Q: The target is purine nucleoside phosphorylase from an unclassified Helicobacter.

Target sequence: MFKNSKDLKLFKNECVDFTVSDASLDTSSEEERESVLKLFGDRKLYSLKQVHGDKILDTKDMKKDEVYEADGIYSSDPKVVSLIRMADCSGVLLYAKDIKAYTVVHAGRVGALKGIVSKAINLLVAKGAKKEALLAYITPHIRWCNYEVGSEIYEKASEFCKVINSKFYFDLEACIRKQLEVLEANHIYYEQADTFSSENLFSYRRDKTTKRFGIFCAIRS

Starting nanobody: QVQLVESGGGLVQPGGSLRLSCAASGFAVSDYWMYWVRQAPGKGPEWLSHMNSSGSFIKYTDSVKGRFTISRDNAKNTLYLQMNSLKPDDTAVYYCVAENLDNDYEDYWGQGTQVTVSS

The predicted pose of the binder on its target:
């Protein structure tokens, strides 16, 4: 286990629980993730076929046992646990304390550039949340110094890139931070670990692995 | 057009050495993250070693660490895999791969070269 919401001052007294797994288990494996799911009791698991888009689904609109292509989950249902999986991309949890609801999104380069984090904020506001009541948690992700990209990415997204020795590096966190500017700065927790250099986390760029760590999110009743 | 051609495979006795070459055309190896993959009969692909574009980061999977060395020659536009202390379990088709820095779904693969380790 990499992080539990109870270990964070920002979240320990809030009605949201989350757990971030580590490289000790592959959250893409139904068998391996069961040990984390036990921490959430009898809640029903919702997960996605993540496609690096900007689509966010409300669990009330999702049928059990159907596969949905999306990159974010909204829920206010205390009977639900939501999973977003990562290996270099970031998970972004937004919790609205005034309406006791959350979004959890898969914010990779493509989805973040499409504005999935802003879309998650706007969804919570449309559900009745005030922006001042939003808390955010950003999972470990690949840091810019290890996220070399090509010239096509640089041309599309140069404001989020650094150029060093004629090579281009994408700053995923900078893109996420820009979308979170509408929140109170002290309501946001950024994990500092770089998945590429952290052997206790999965990294696709480092190992070309299909294995994923995950963030499991639920509302406490 | 991006092309990768592996060479240097063959039959070698256990404990022997072999050097694989990967000649690149259509791009410079110094602009790409390059890696080696092998596929043994009846098994899925196994990622072996990875080198970033500058050469400042190199990683090996545990099964080859200390025995295999990835390197490149930018003037010849060629990636290498030096394989020492070869074992029968190293028998596979070996592929050179260039990571597409703009589309990680569309990596560029060579055709592969066969390595057989047997007495």
């Amino acid at each position: 286990m990499f992080k539990n919401s109870k270990d964070l001052k920002l979240f320990k007294n809030e009605c949201v629980d989350f757990t971030v797994s580590d490289a000790s288990l592959d959250t893409s494996s139904e068998e391996e993730r069961e040990s984390v799911l036990k921490l959430f009791g009898d809640r029903k698991l919702y997960s996605l076929k993540q496609v690096h888009g900007d689509k966010i689904l409300d669990t009330k609109d999702m049928k059990k046992d159907e596969v949905y292509e999306a990159d974010g989950i909204y829920s206010s249902d205390p009977k639900v646990v939501s999973l977003i999986r990562m290996a270099d991309c970031s998970g972004v949890l937004l919790y609205a304390k005034d309406i006791k609801a959350y979004t959890v999104v898969h914010a990779g380069r493509v989805g973040a550039l499409k504005g999935i984090v802003s879309k998650a904020i706007n969804l919570l506001v449309a559900k009745g949340a005030k922006k001042e009541a939003l808390l955010a948690y950003i999972t470990p992700h690949i840091r810019w110094c290890n996220y070399e990209v090509g010239s096509e990415i640089y041309e599309k997204a140069s404001e989020f890139c650094k150029v060093i020795n004629s090579k281009f590096y994408f700053d995923l966190e900078a893109c996420i931070r820009k979308q979170l500017e509408v929140l109170e700065a002290n309501h946001i927790y950024y994990e500092q670990a770089d998945t590429f250099s952290s052997e206790n986390l999965f990294s696709y760029r480092r190992d070309k692995t299909t294995k994923r760590f995950g963030i499991f999110c639920a509302i406490r009743s | 057009q991006v092309q990768l051609v592996e060479s240097g495979g063959g039959l070698v006795q256990p404990g022997g050495s072999l050097r694989l070459s990967c000649a690149a055309s259509g791009f410079a190896v110094s602009d790409y993250w390059m890696y080696w993959v092998r596929q043994a009969p009846g098994k899925g692909p196994e990622w072996l070693s990875h080198m970033n574009s500058s050469g400042s980061f190199i990683k090996y999977t545990d099964s080859v660490k200390g025995r295999f060395t990835i390197s490149r020659d930018n003037a010849k536009n060629t990636l290498y895999l030096q394989m020492n202390s070869l074992k029968p379990d190293d028998t596979a088709v070996y592929y050179c791969v260039a990571e597409n820095l703009d589309n990680d779904y569309e990596d560029y693969w060579g055709q592969g070269t066969q390595v057989t380790v047997s007495s």

A: All structures and changes in binding here are computed predictions, unconfirmed by measurement.

Q: Numbering sequentially along each chain, the first step is L101N in CDR3. What does the leucine touch, and what happens?

A: It rests against target Glu148 and Val149, and its backbone hydrogen-bonds to that of Gly150. Predicted affinity decreases sharply. Asparagine trades these contacts for a backbone hydrogen bond to target Arg109, and binder Trp33 loses its bond to target Glu148. A short polar group probably cannot replace leucine's packing.

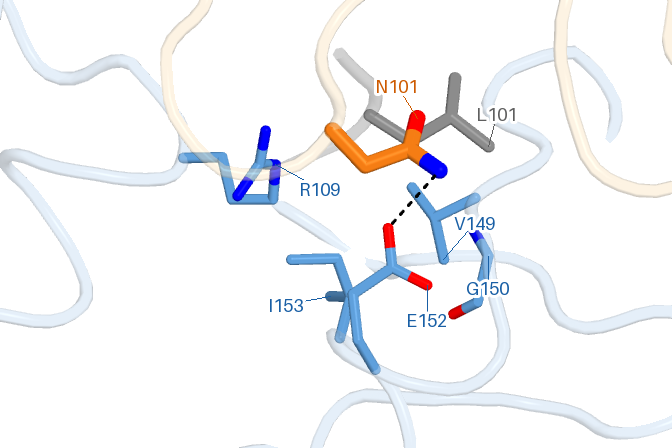
L101N with the old binder overlaid on the new pose, showing the old side chain in gray, the new in orange, and target Arg109, Val149, Gly150, Glu152 and Ile153 in blue. Throughout, dashed lines are the polar contacts of just the one model drawn; the text goes by what most predictions agree on, which may be fewer bonds.

Q: What about L101F, at the same leucine beside target Val149?

A: This is a poorer predicted binder than the start. The ring reaches target Glu148, Val149, Gly150 and Arg205, but the backbone bond to Gly150 again gives way to one with Arg109. Its bulk may push the loop out of register.

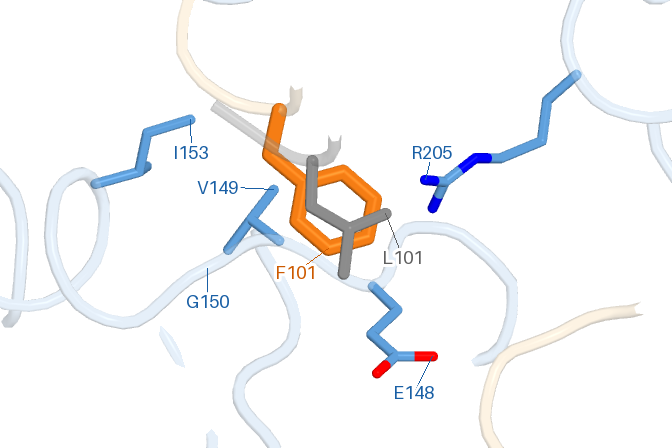
L101F beside target Glu148, Val149, Gly150 and Arg205.

Q: And D102F, next door?

A: Binder Asp102 lies against target Gly150, Glu152 and Ile153, hydrogen-bonding to the backbone of Gly150 and Ile153. Predicted affinity decreases. Phenylalanine touches Gly150 and Glu152 without hydrogen bonds, while binder Asp104 gains a salt bridge to target Arg109. The spot seems to prefer something small and polar, even an acid near Glu152.

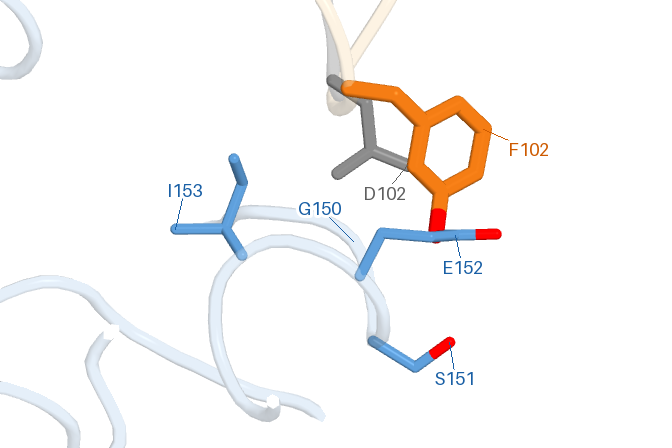
D102F with target Gly150 through Ile153.

Q: How does Y32K/D107Q fare?

A: Binder Tyr32 in CDR1 has no lasting target contact, and Asp107 in CDR3 only grazes target Lys208. The pair gives a better predicted binder and becomes the template, the design that later steps build on. Lys32 also lacks a steady partner, but Gln107 hydrogen-bonds to target Tyr204, and binder Asp104 engages target Arg109 and Tyr147. These contacts may explain the gain, though neither mutation can be credited alone.

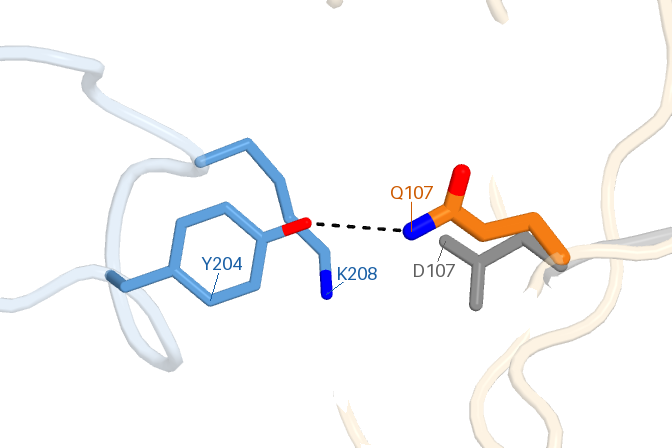
D107Q near target Tyr204 and Lys208.

Q: What does E99N do to that template?

A: Binder Glu99 in CDR3 forms salt bridges with target Arg205 and Lys208. Predicted affinity is about unchanged, so the template stays. Asparagine hydrogen-bonds to Lys208, binder His50 bonds to the backbone of target Arg206, and binder Asp104 moves from target Arg109 and Tyr147 to Tyr204 and Lys208. The rearrangement may offset the lost bridges.

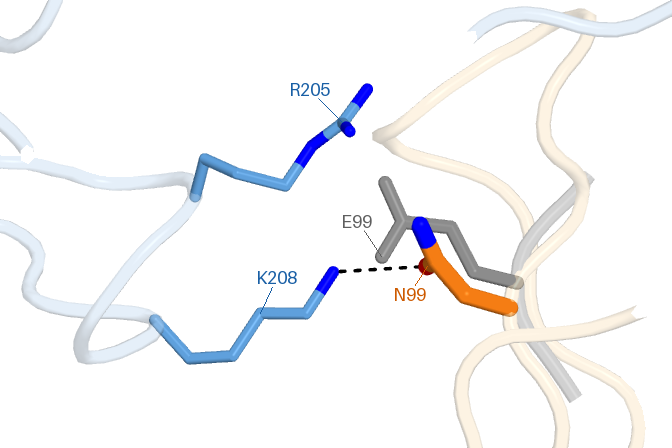
E99N with target Arg205 and Lys208.

Q: What happens with L101M?

A: Binder Leu101 still lies along target Glu148 to Gly150. The variant is neither a better nor a poorer predicted binder, and leucine stays. Methionine reproduces both the packing and the backbone bond to Gly150, suggesting that a flexible hydrophobic chain of similar size fits equally well.

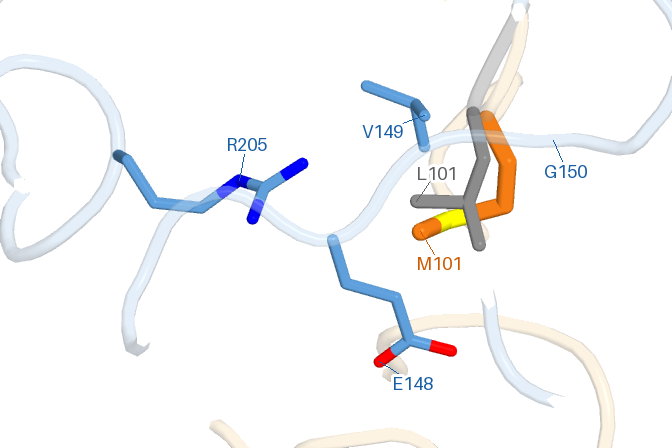
L101M beside target Glu148, Val149, Gly150 and Arg205.

Q: And Y35Q, in CDR1?

A: The tyrosine leans on target Lys208 and hydrogen-bonds to it. Predicted affinity holds roughly level, and the mutation is not kept. Glutamine hardly reaches Lys208, and binder Glu99 loses its bridge to target Arg205, while binder His50 gains a bond to the backbone of target Arg206. The ring appears dispensable in this template.

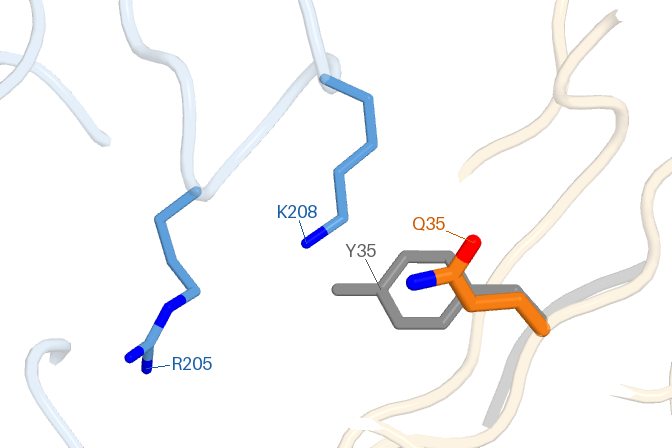
Y35Q near target Arg205 and Lys208.

Q: D102K reverses a charge. What follows?

A: In the template, binder Asp102 hydrogen-bonds to the backbone of target Gly150, Glu152 and Ile153, close to Glu152's negative charge. The lysine variant is a much poorer predicted binder. It retains only packing against Glu152, while binder Glu99 loses its bridge to target Arg205 and binder Tyr105 comes off target Tyr204. Despite its complementary charge, lysine is probably too long to nestle against this backbone.

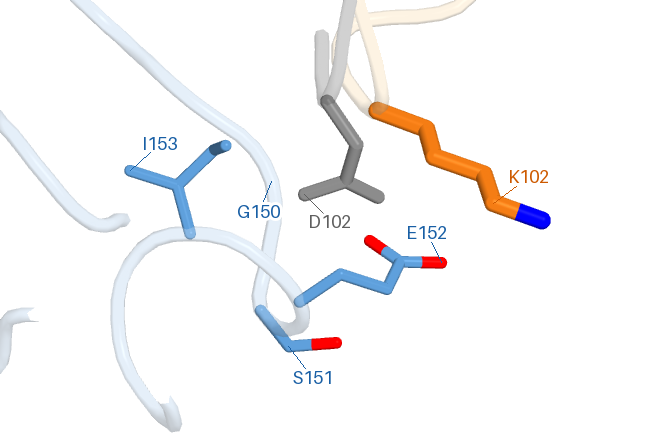
D102K with target Gly150 through Ile153.

Q: How about L101V?

A: This replaces the leucine that covers target Glu148 and Val149 and bonds to Gly150. There is a large decrease in predicted affinity. No reliable pose emerges, so contacts cannot explain it. One guess is that valine, shorter and branched beside the backbone, fits the loop badly.

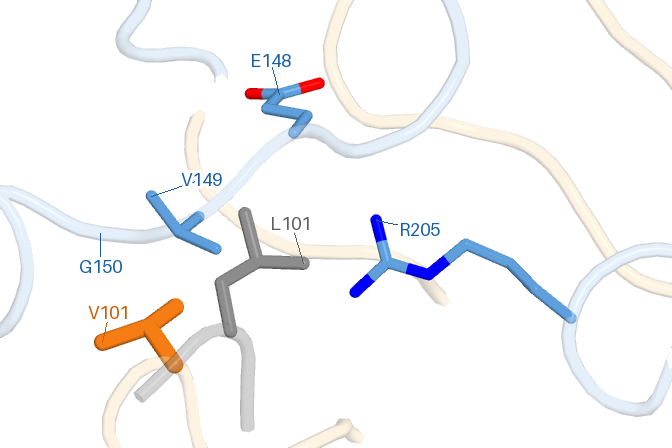
L101V with target Glu148, Val149, Gly150 and Arg205.

Q: What comes of D31Q/S53Y?

A: Binder Asp31 in CDR1 forms a salt bridge with target Lys167, while Ser53 in CDR2 touches that lysine and hydrogen-bonds to target Glu148. Predicted affinity decreases greatly. Gln31 has no stable partner, Tyr53 lies on target Glu148 and Val149, and the pose shifts. Binder Asn52 and Ser54 now bond to Glu148, but binder Ser30 lets go of target Lys167, and binder Trp33 of target Glu148 and Phe196. The lost charge, the added bulk or both could be responsible.

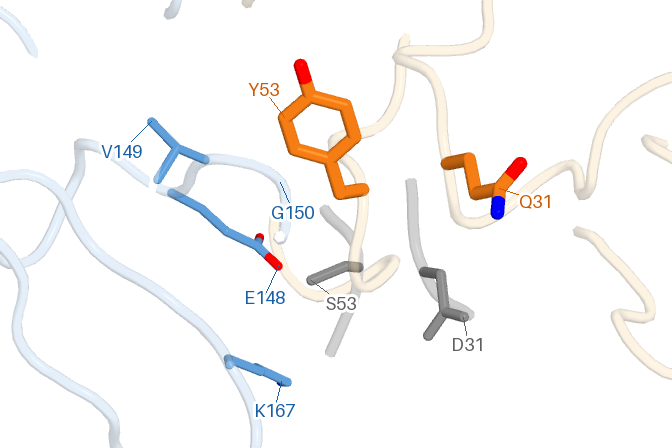
D31Q/S53Y with target Glu148, Val149, Gly150 and Lys167.

Q: The next step is W33G, in CDR1. What is the result?

A: The tryptophan hydrogen-bonds to target Glu148 and sits against Phe196 and Arg205. Predicted affinity increases greatly, and W33G joins the template. Glycine makes no steady contact itself, but binder Tyr35 now bonds to the backbone of target Arg205, and binder His50 meets target Phe196 and bonds to the backbone of Arg206. Some contacts go, including the bridges from binder Glu99 to target Lys208 and binder Asp104 to target Arg109. Removing the large ring plausibly lets its neighbors settle closer to the target.

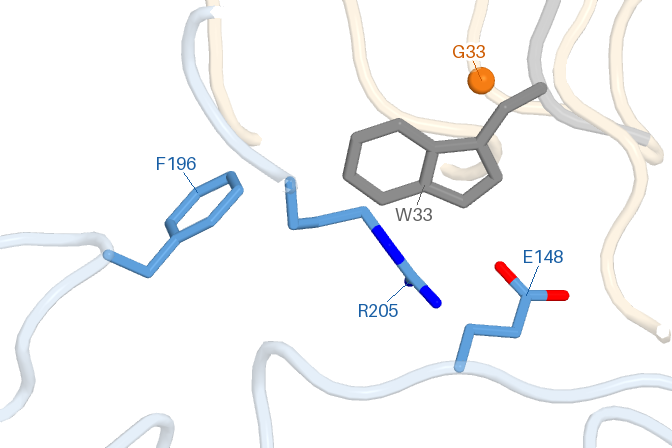
W33G with target Glu148, Phe196 and Arg205.

Q: What does Y35R/F57P do from there?

A: Binder Tyr35 has that new bond and touches target Lys208, while Phe57 in CDR2 rests on target Phe196 and Arg206. The result is a far poorer predicted binder. Arg35 keeps tyrosine's contacts but puts a positive charge beside Lys208, and Pro57 touches only Phe196. Binder His50 loses its bond to target Arg206, and binder Lys59 its bridge to target Asp207. Charge repulsion or a proline-distorted CDR2 could each contribute.

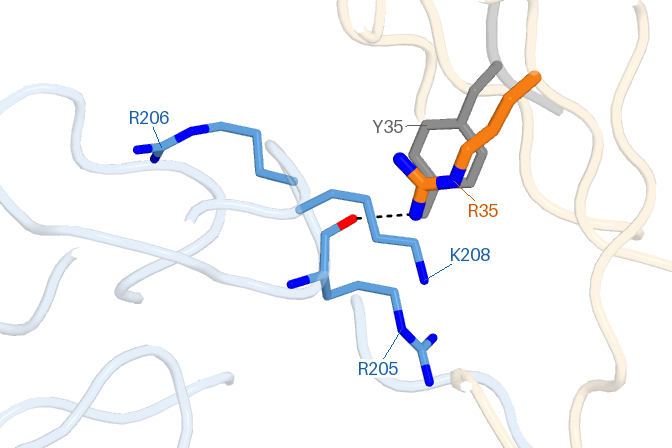
Y35R near target Arg205, Arg206 and Lys208.

Q: And D102S?

A: Binder Asp102 still bonds to the backbone of target Gly150, Glu152 and Ile153. Predicted affinity barely moves, and aspartate stays. Serine simply hydrogen-bonds to Glu152, so the full network is not essential. A small neutral polar residue may make up for it by removing repulsion with that glutamate.

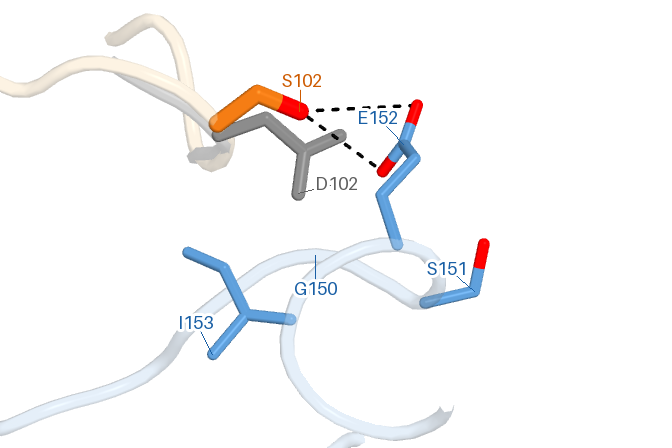
D102S with target Gly150 through Ile153.

Q: How does Y35W compare with the template?

A: The tyrosine bonds to the backbone of target Arg205 and lies against Lys208. Tryptophan gives a comparable predicted binder and is not adopted. It lacks the hydrogen bond but spreads over target Arg206, Asp207 and Lys208, apparently an even trade.

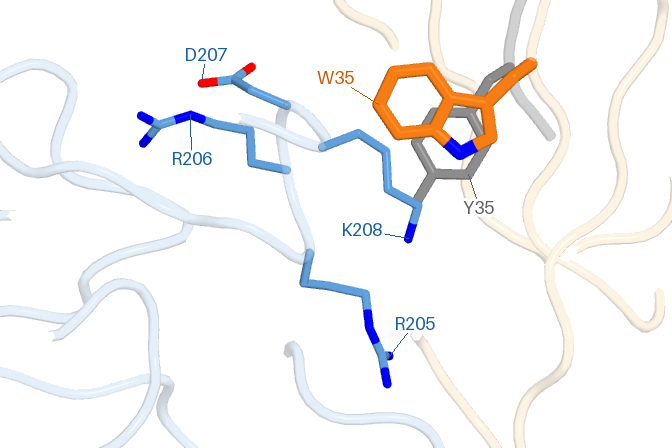
Y35W beside target Arg205 through Lys208.

Q: What about D104G, in CDR3?

A: Binder Asp104 now touches target Tyr204, forms a salt bridge with Arg205 and has a backbone hydrogen bond to Lys208. With glycine, predicted affinity decreases. Its only contact is a backbone hydrogen bond to Tyr204. The missing charge pair, and perhaps a looser loop, are likely causes.

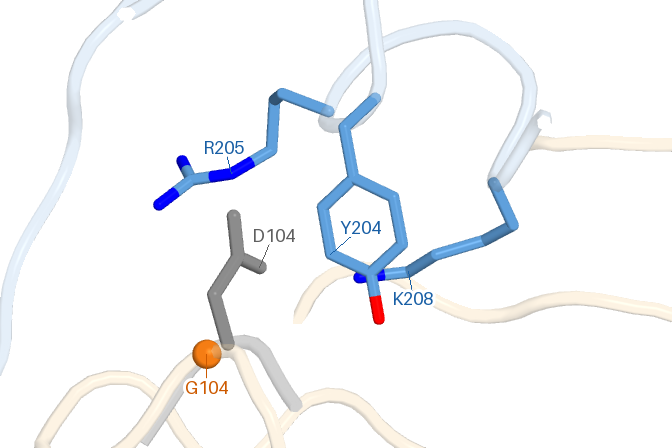
D104G with target Tyr204, Arg205 and Lys208.

Q: And K59N, in CDR2?

A: The lysine bridges to target Asp207 but also presses against the like-charged Arg206. Predicted affinity is essentially the same, so lysine stays. Asparagine still touches Arg206 and hydrogen-bonds to Asp207. Losing an attraction and a repulsion together may cancel out.

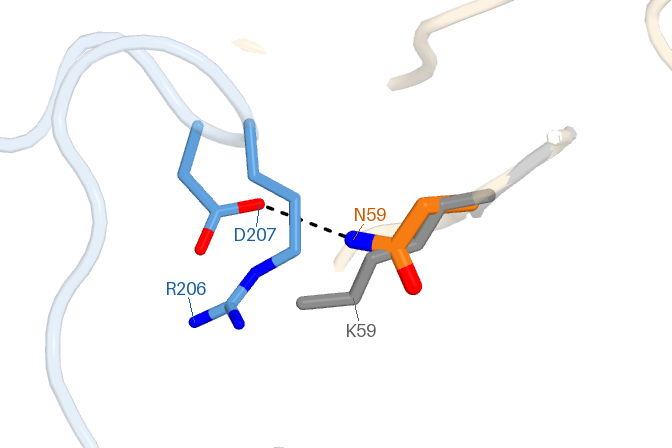
K59N near target Arg206 and Asp207.

Q: Which design is best overall?

A: The one carrying Y32K/W33G/D107Q. It is a far better predicted binder than the start, and its interface is modelled with confidence.

Final sequence: QVQLVESGGGLVQPGGSLRLSCAASGFAVSDKGMYWVRQAPGKGPEWLSHMNSSGSFIKYTDSVKGRFTISRDNAKNTLYLQMNSLKPDDTAVYYCVAENLDNDYEQYWGQGTQVTVSS

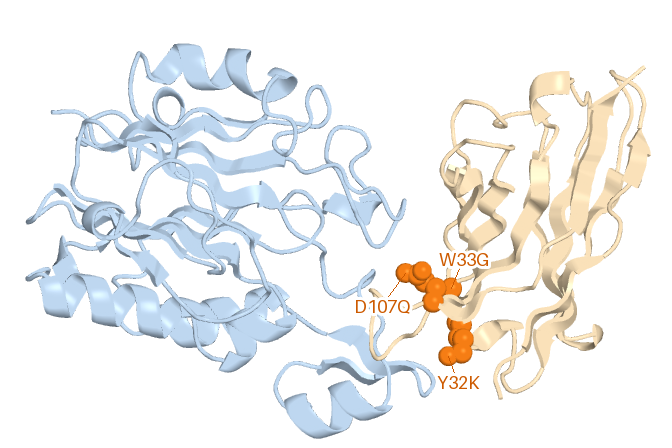
The whole final complex, with the target pale blue, the binder pale orange and side chains that differ from the start as orange spheres.

Q: What does this target want from a binder?

A: The predictions favor a close fit to two target stretches. Along Glu148 to Ile153, binder position 101 does best with leucine or methionine, which pack while keeping the backbone bond to target Gly150. Position 102 suits a small polar residue, aspartate or serine. Nearby, binder Ser53 bonds to target Glu148 and Lys167, and binder Ser30 to that same lysine.

Along target Tyr204 to Lys208 and at Phe196, the predictions favor glycine over tryptophan at binder position 33, apparently making room for binder Tyr35 and His50, and aspartate over glycine at 104, facing target Arg205. Binder Trp47, Phe57 and Tyr105 add aromatic packing, and Gln107 bonds to target Tyr204. Binder positions 35, 59 and 99 tolerate the single substitutions tried.

The predictions disfavor asparagine, valine or phenylalanine at 101, and phenylalanine or lysine at 102. They also disfavor D31Q/S53Y and Y35R/F57P, each judged only as a pair.